# Design review: a nanobody against UPF0122 protein KHZ95_06145

Target, UPF0122 protein KHZ95_06145 from Eubacteriales: MDKIYHITLLLDFYGELLTEKQRSVMSSYYFDDYSLNEIAEEHSITRQAVQDMIKRTEKLLNQYEEKLMLVDKYLNRKNKVDMALNEIDALINEGNDKLLQVRSLVSGILD

Starting nanobody: QVQLQESGGGLVQPGGSLRLSCAASGTSKLSPVVGWYRQAPGKERELVASIIRSGVTNYAESVEGRFTISRDNVKNTLYLQMNSLKPEDTAMYYCRDYGTDSWGQGTQVTVSS

The site is largely helical, comprising target residues E16 through Q22 together with L60, Y64, K67 and L68. Binder V33 in CDR1 rests on target L17, CDR2 reaches from L17 to L68, and CDR3 meets E16. In the binder framework, L47 covers target L17, L18 and T19, while E61 and E64 form salt bridges with target K21 and R56.

Numbering runs sequentially along each chain, not by an antibody scheme. All structures and binding changes here are predictions, not measurements. Each variant is built on and compared with the template, the best design so far.

## I52E

I52E, in CDR2, is strongly disfavored by the calculation. The isoleucine lies against target Y64, K67 and L68, whereas the glutamate variant has no reliable docked position. Burying a carboxylate beside a ring and a leucine probably costs more than the nearby lysine could repay.

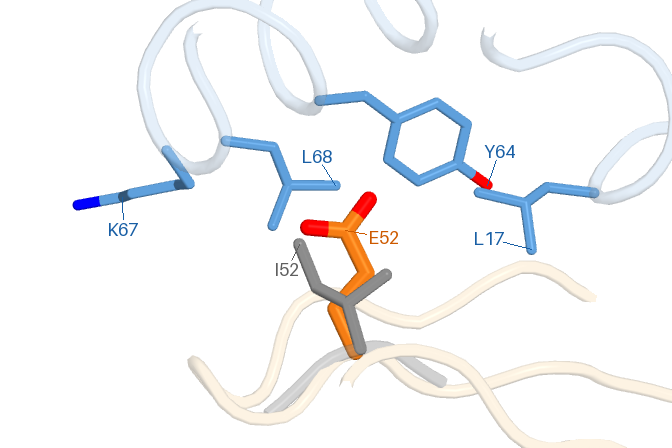
I52E overlaid on the template pose near target L17, Y64, K67 and L68, with the old side chain gray, the new one orange and target residues blue. Throughout, dashed lines are the polar contacts of just the one model drawn; the text goes by what most predictions agree on, which may be fewer bonds.

## S50G + N58L

With S50G + N58L in CDR2, predicted binding is much weaker. Both original residues hydrogen-bond to the backbone of target L17, and binder N58 also bonds to target Q22 and touches L60. Neither new side chain can hydrogen-bond, which may explain the uncertain pose, though their effects cannot be separated.

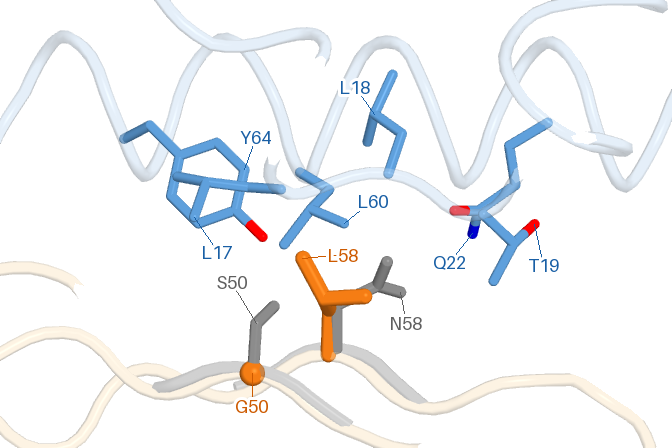
S50G + N58L overlaid on the template pose near target L17, Q22 and L60.

## P32D

P32D, in CDR1, ranks higher and becomes the template. The proline has no consistent target contact, and the aspartate only grazes target L68. So little contact does not explain the gain.

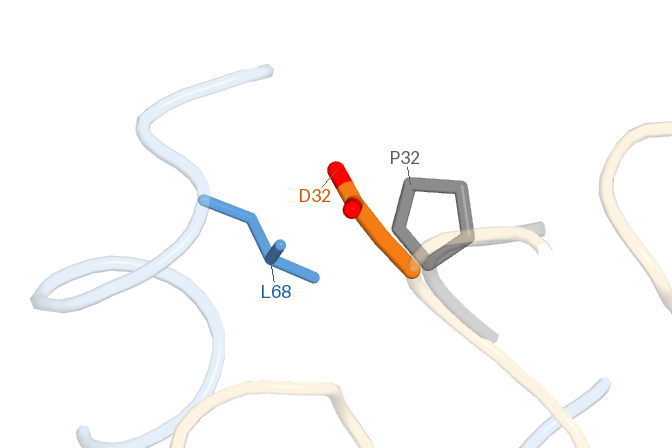
P32D beside target L68.

## S50R

S50R is predicted to bind far more weakly. The nanobody adopts a different pose: in place of serine's bond to the target L17 backbone, arginine forms a salt bridge with target D12 and touches T8 and F31. The long, charged side chain probably cannot fit the original site, and a new salt bridge is no assurance of a better interface.

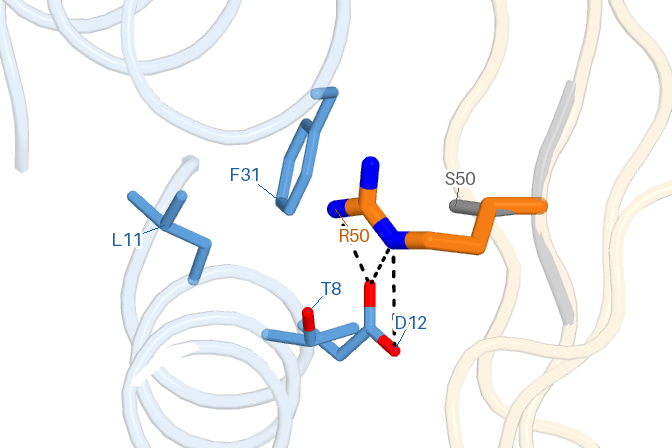
S50R near target T8, L11, D12 and F31, with the earlier binder overlaid on the new pose.

## S50F + Y98L

S50F + Y98L ranks far lower. In the template, binder S50 bonds to the target L17 backbone, while Y98 in CDR3 bonds to the target E16 backbone and lies over E16 and L17. The variant cannot be placed with confidence. Crowding at 50, loss of the ring at 98, or both could be responsible.

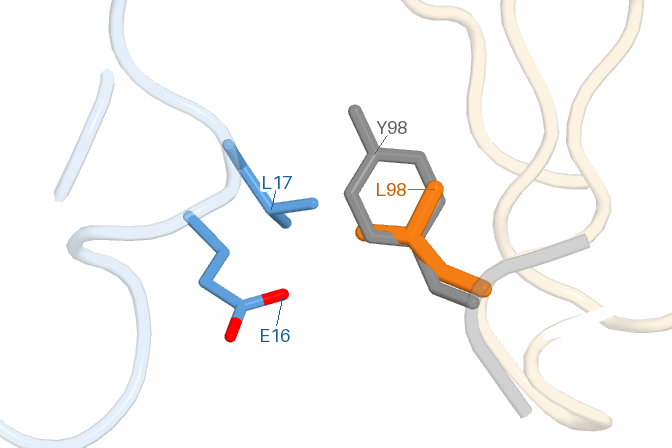
The Y98L mutation beside target E16 and L17.

## Y98Q

Y98Q is computed to be highly unfavorable. Glutamine still touches and hydrogen-bonds to target E16, but loses tyrosine's contact with L17. This suggests that a polar bond cannot replace a broad ring covering the leucine.

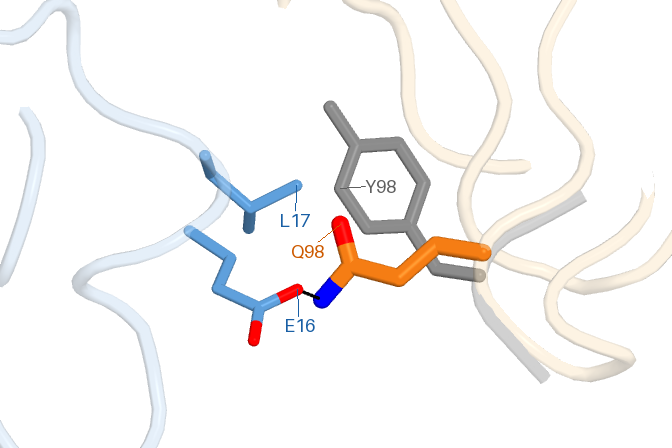
Y98Q beside target E16 and L17.

## I52T

Predicted binding is much weaker with I52T. Isoleucine's packing against target Y64, K67 and L68 gives way to an uncertain pose. Threonine is also branched, but shorter and more polar, so this patch appears to need more nonpolar surface than it offers.

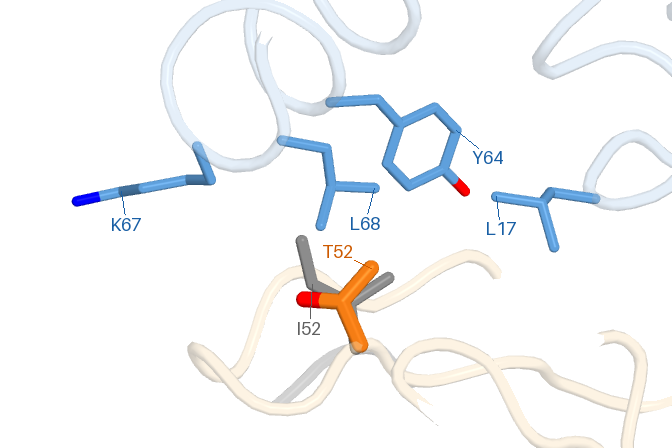
I52T near target L17, Y64, K67 and L68.

## V33L + S50R

The calculation strongly disfavors V33L + S50R. Both original residues engage target L17, valine by packing and serine through a backbone hydrogen bond, and no dependable pose emerges after the change. S50R is already very unfavorable alone, so this says little about leucine at 33.

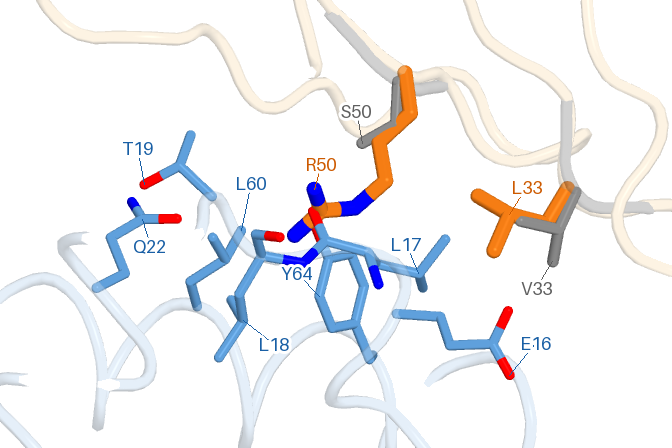
V33L + S50R overlaid on the template pose near target E16, L17, Q22 and Y64.

## T57M

T57M, in CDR2, leaves predicted binding essentially unchanged and is not kept. Either side chain only brushes target L60, so the added length finds no real packing. A like-charge approach between binder E44 and target E20 disappears, without evident net benefit.

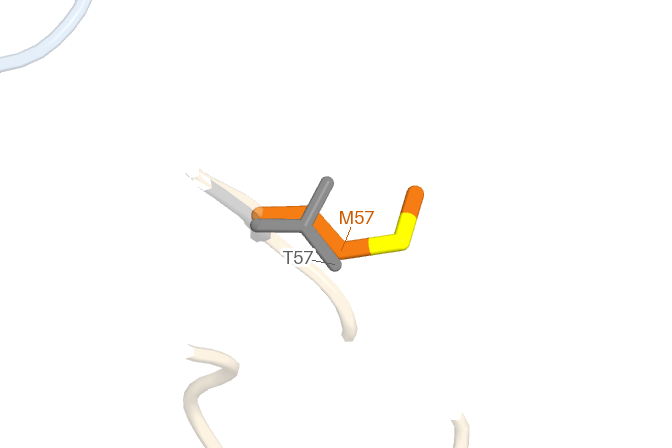
T57M, with no target residue close enough to be drawn.

## S50T

S50T is favored by the calculation and joins P32D in the template. Serine's bond to the target L17 backbone is replaced by packing against L17 and a hydrogen bond to target Y64. Threonine plausibly suits this spot because it adds a methyl group while staying small and keeping a hydroxyl.

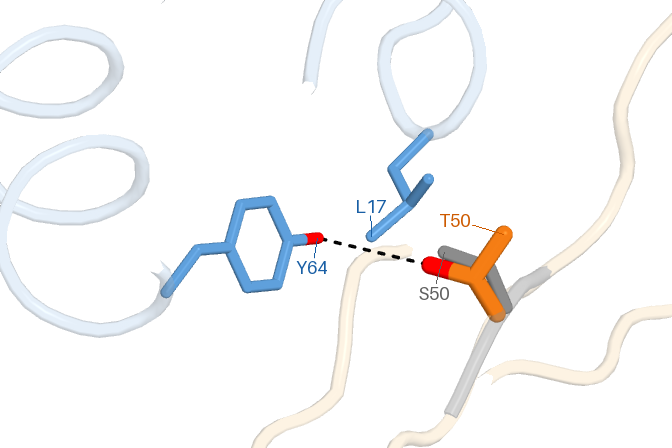
S50T beside target L17 and Y64.

## V33M + I52L

V33M + I52L is predicted to bind more tightly, and both mutations enter the template. Methionine keeps valine's contact with target L17 and also reaches L68. Leucine keeps isoleucine's contacts with target Y64 and L68 but gives up K67, which binder V56 picks up. Binder D32 also settles against L68. Fuller coverage of this nonpolar patch is a likely reason, although neither mutation can be credited alone.

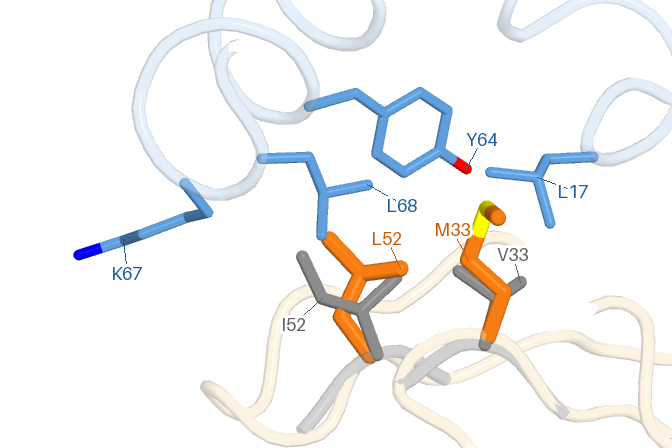
V33M + I52L near target L17, Y64, K67 and L68.

## L52T

L52T ranks lower, so leucine stays. Threonine still contacts target Y64 and L68, and binder T50 gains a bond to the target L17 backbone, but binder V56 loses target K67. The penalty is milder than for I52T on the earlier template, yet again points to a preference for a larger aliphatic side chain.

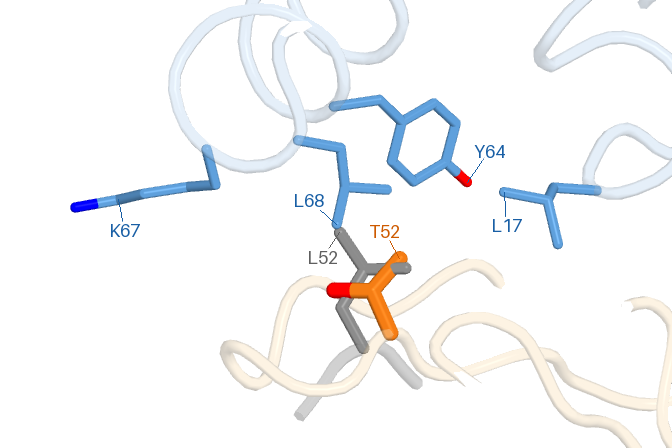
L52T near target L17, Y64, K67 and L68.

## T50S

The reversion T50S is computed to be about neutral, and threonine stays. In this template, threonine rests on target L17 without its earlier bond to Y64. Serine also touches L17 and restores the backbone hydrogen bond. Threonine's advantage therefore seems to depend on its neighbors.

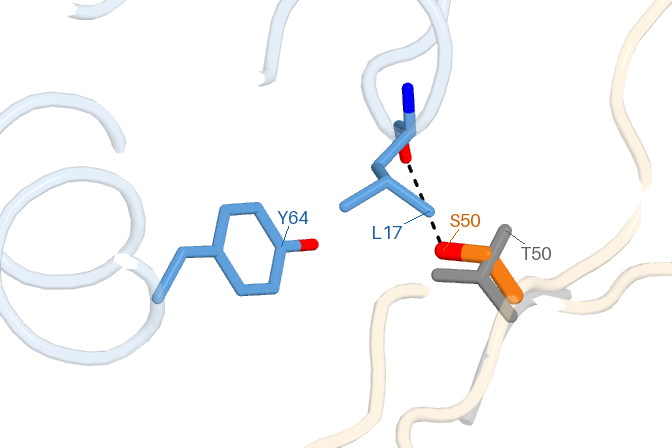
T50S beside target L17 and Y64.

## S54Q + N58K

S54Q + N58K, both in CDR2, makes predicted binding far weaker. The template's S54 touches target K67, and its N58 links the target L17 backbone and Q22 through hydrogen bonds. The variant has no trustworthy pose. Lysine cannot reproduce an amide's paired donor and acceptor, a plausible cause, but S54Q may also contribute.

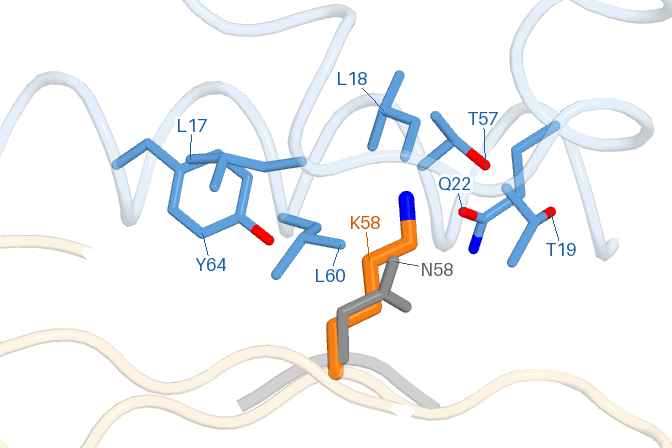
The N58K mutation overlaid on the template pose near target L17, Q22 and L60.

## Y98W

Y98W ranks about level with the template and is not adopted. Like tyrosine, tryptophan covers target E16 and L17 and hydrogen-bonds to E16, while binder T50 regains its bond to target Y64. A larger ring appears to fit without adding much.

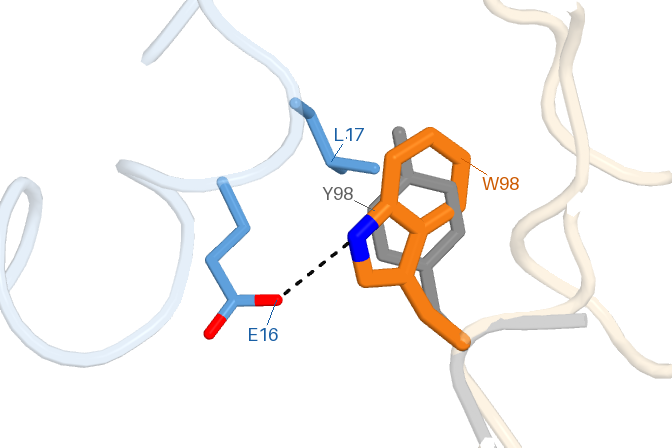
Y98W beside target E16 and L17.

## L52I + Y98K

L52I + Y98K is predicted to bind much more weakly. Leucine's contacts with target Y64 and L68, and tyrosine's with E16 and L17, give way to an unresolved pose. Isoleucine is tolerated in earlier templates, so losing the ring is the likelier cause, even though lysine complements E16 in charge. Neither mutation is isolated here.

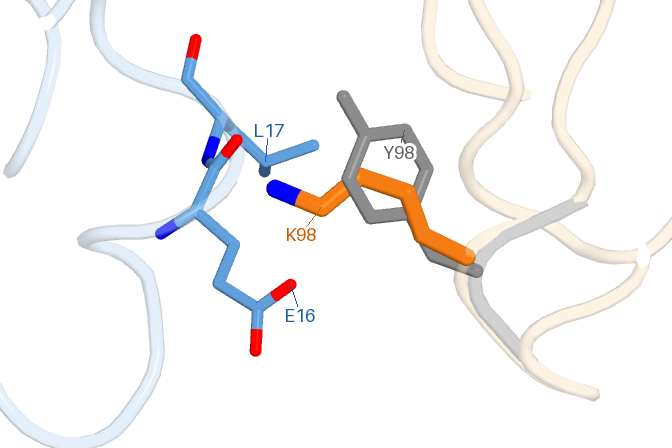
The Y98K mutation overlaid on the template pose near target E16 and L17.

## R96K

R96K, in CDR3, makes no appreciable difference to predicted binding, and arginine stays. Both residues form a salt bridge with target E16, suggesting that either positive group serves.

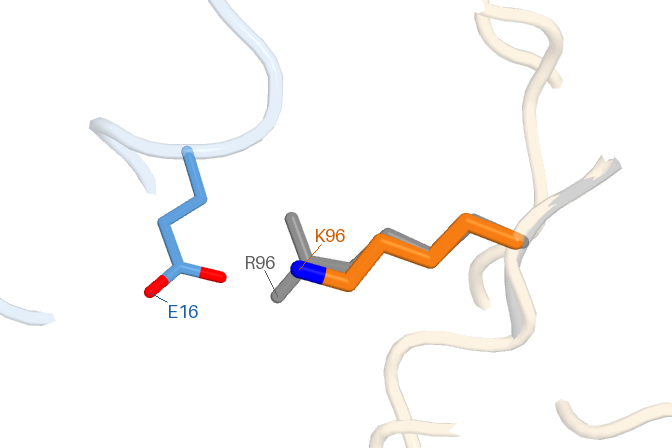
R96K beside target E16.

## Y98F

The calculation is largely indifferent to Y98F, so tyrosine remains. Phenylalanine loses the bond to the target E16 backbone but still covers E16 and L17, and binder T50 gains a bond to the L17 backbone. Taken with Y98Q and Y98W, this implies that the ring matters more than the hydroxyl.

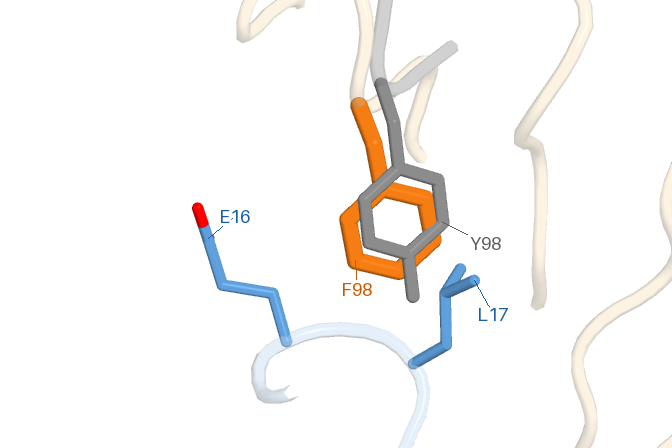
Y98F beside target E16 and L17.

## P32D + V33M + S50T + I52L

The best design carries P32D + V33M + S50T + I52L. It ranks far higher than the starting nanobody, and its interface is predicted with confidence.

Final sequence: QVQLQESGGGLVQPGGSLRLSCAASGTSKLSDMVGWYRQAPGKERELVATILRSGVTNYAESVEGRFTISRDNVKNTLYLQMNSLKPEDTAMYYCRDYGTDSWGQGTQVTVSS

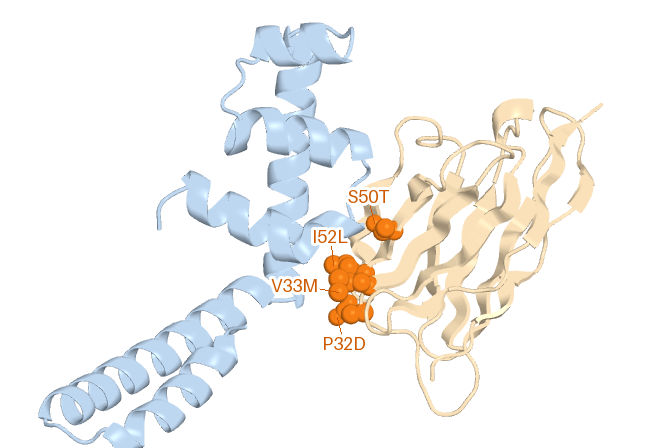
The final complex, with the target pale blue, the binder pale orange and the side chains changed by P32D + V33M + S50T + I52L as orange spheres.

## What this target wants

The predictions favor nonpolar coverage of target L17, Y64 and L68, bordered by specific polar contacts. On the binder, that means leucine or isoleucine at 52, with M33 and L52 the best pairing tried, and an aromatic ring at 98 over target E16 and L17. Position 50 suits a small hydroxyl side chain, and arginine or lysine at 96 pairs with target E16. Aspartate is favored over proline at 32, for unclear reasons. Binder N58 appears worth keeping for its bonds to target L17 and Q22, though it is changed only alongside other mutations.

The calculations argue against bulky residues at binder position 50, charged or small polar residues at 52, and nonaromatic residues at 98. An opposite charge nearby on the target is not reason enough to give up hydrophobic packing.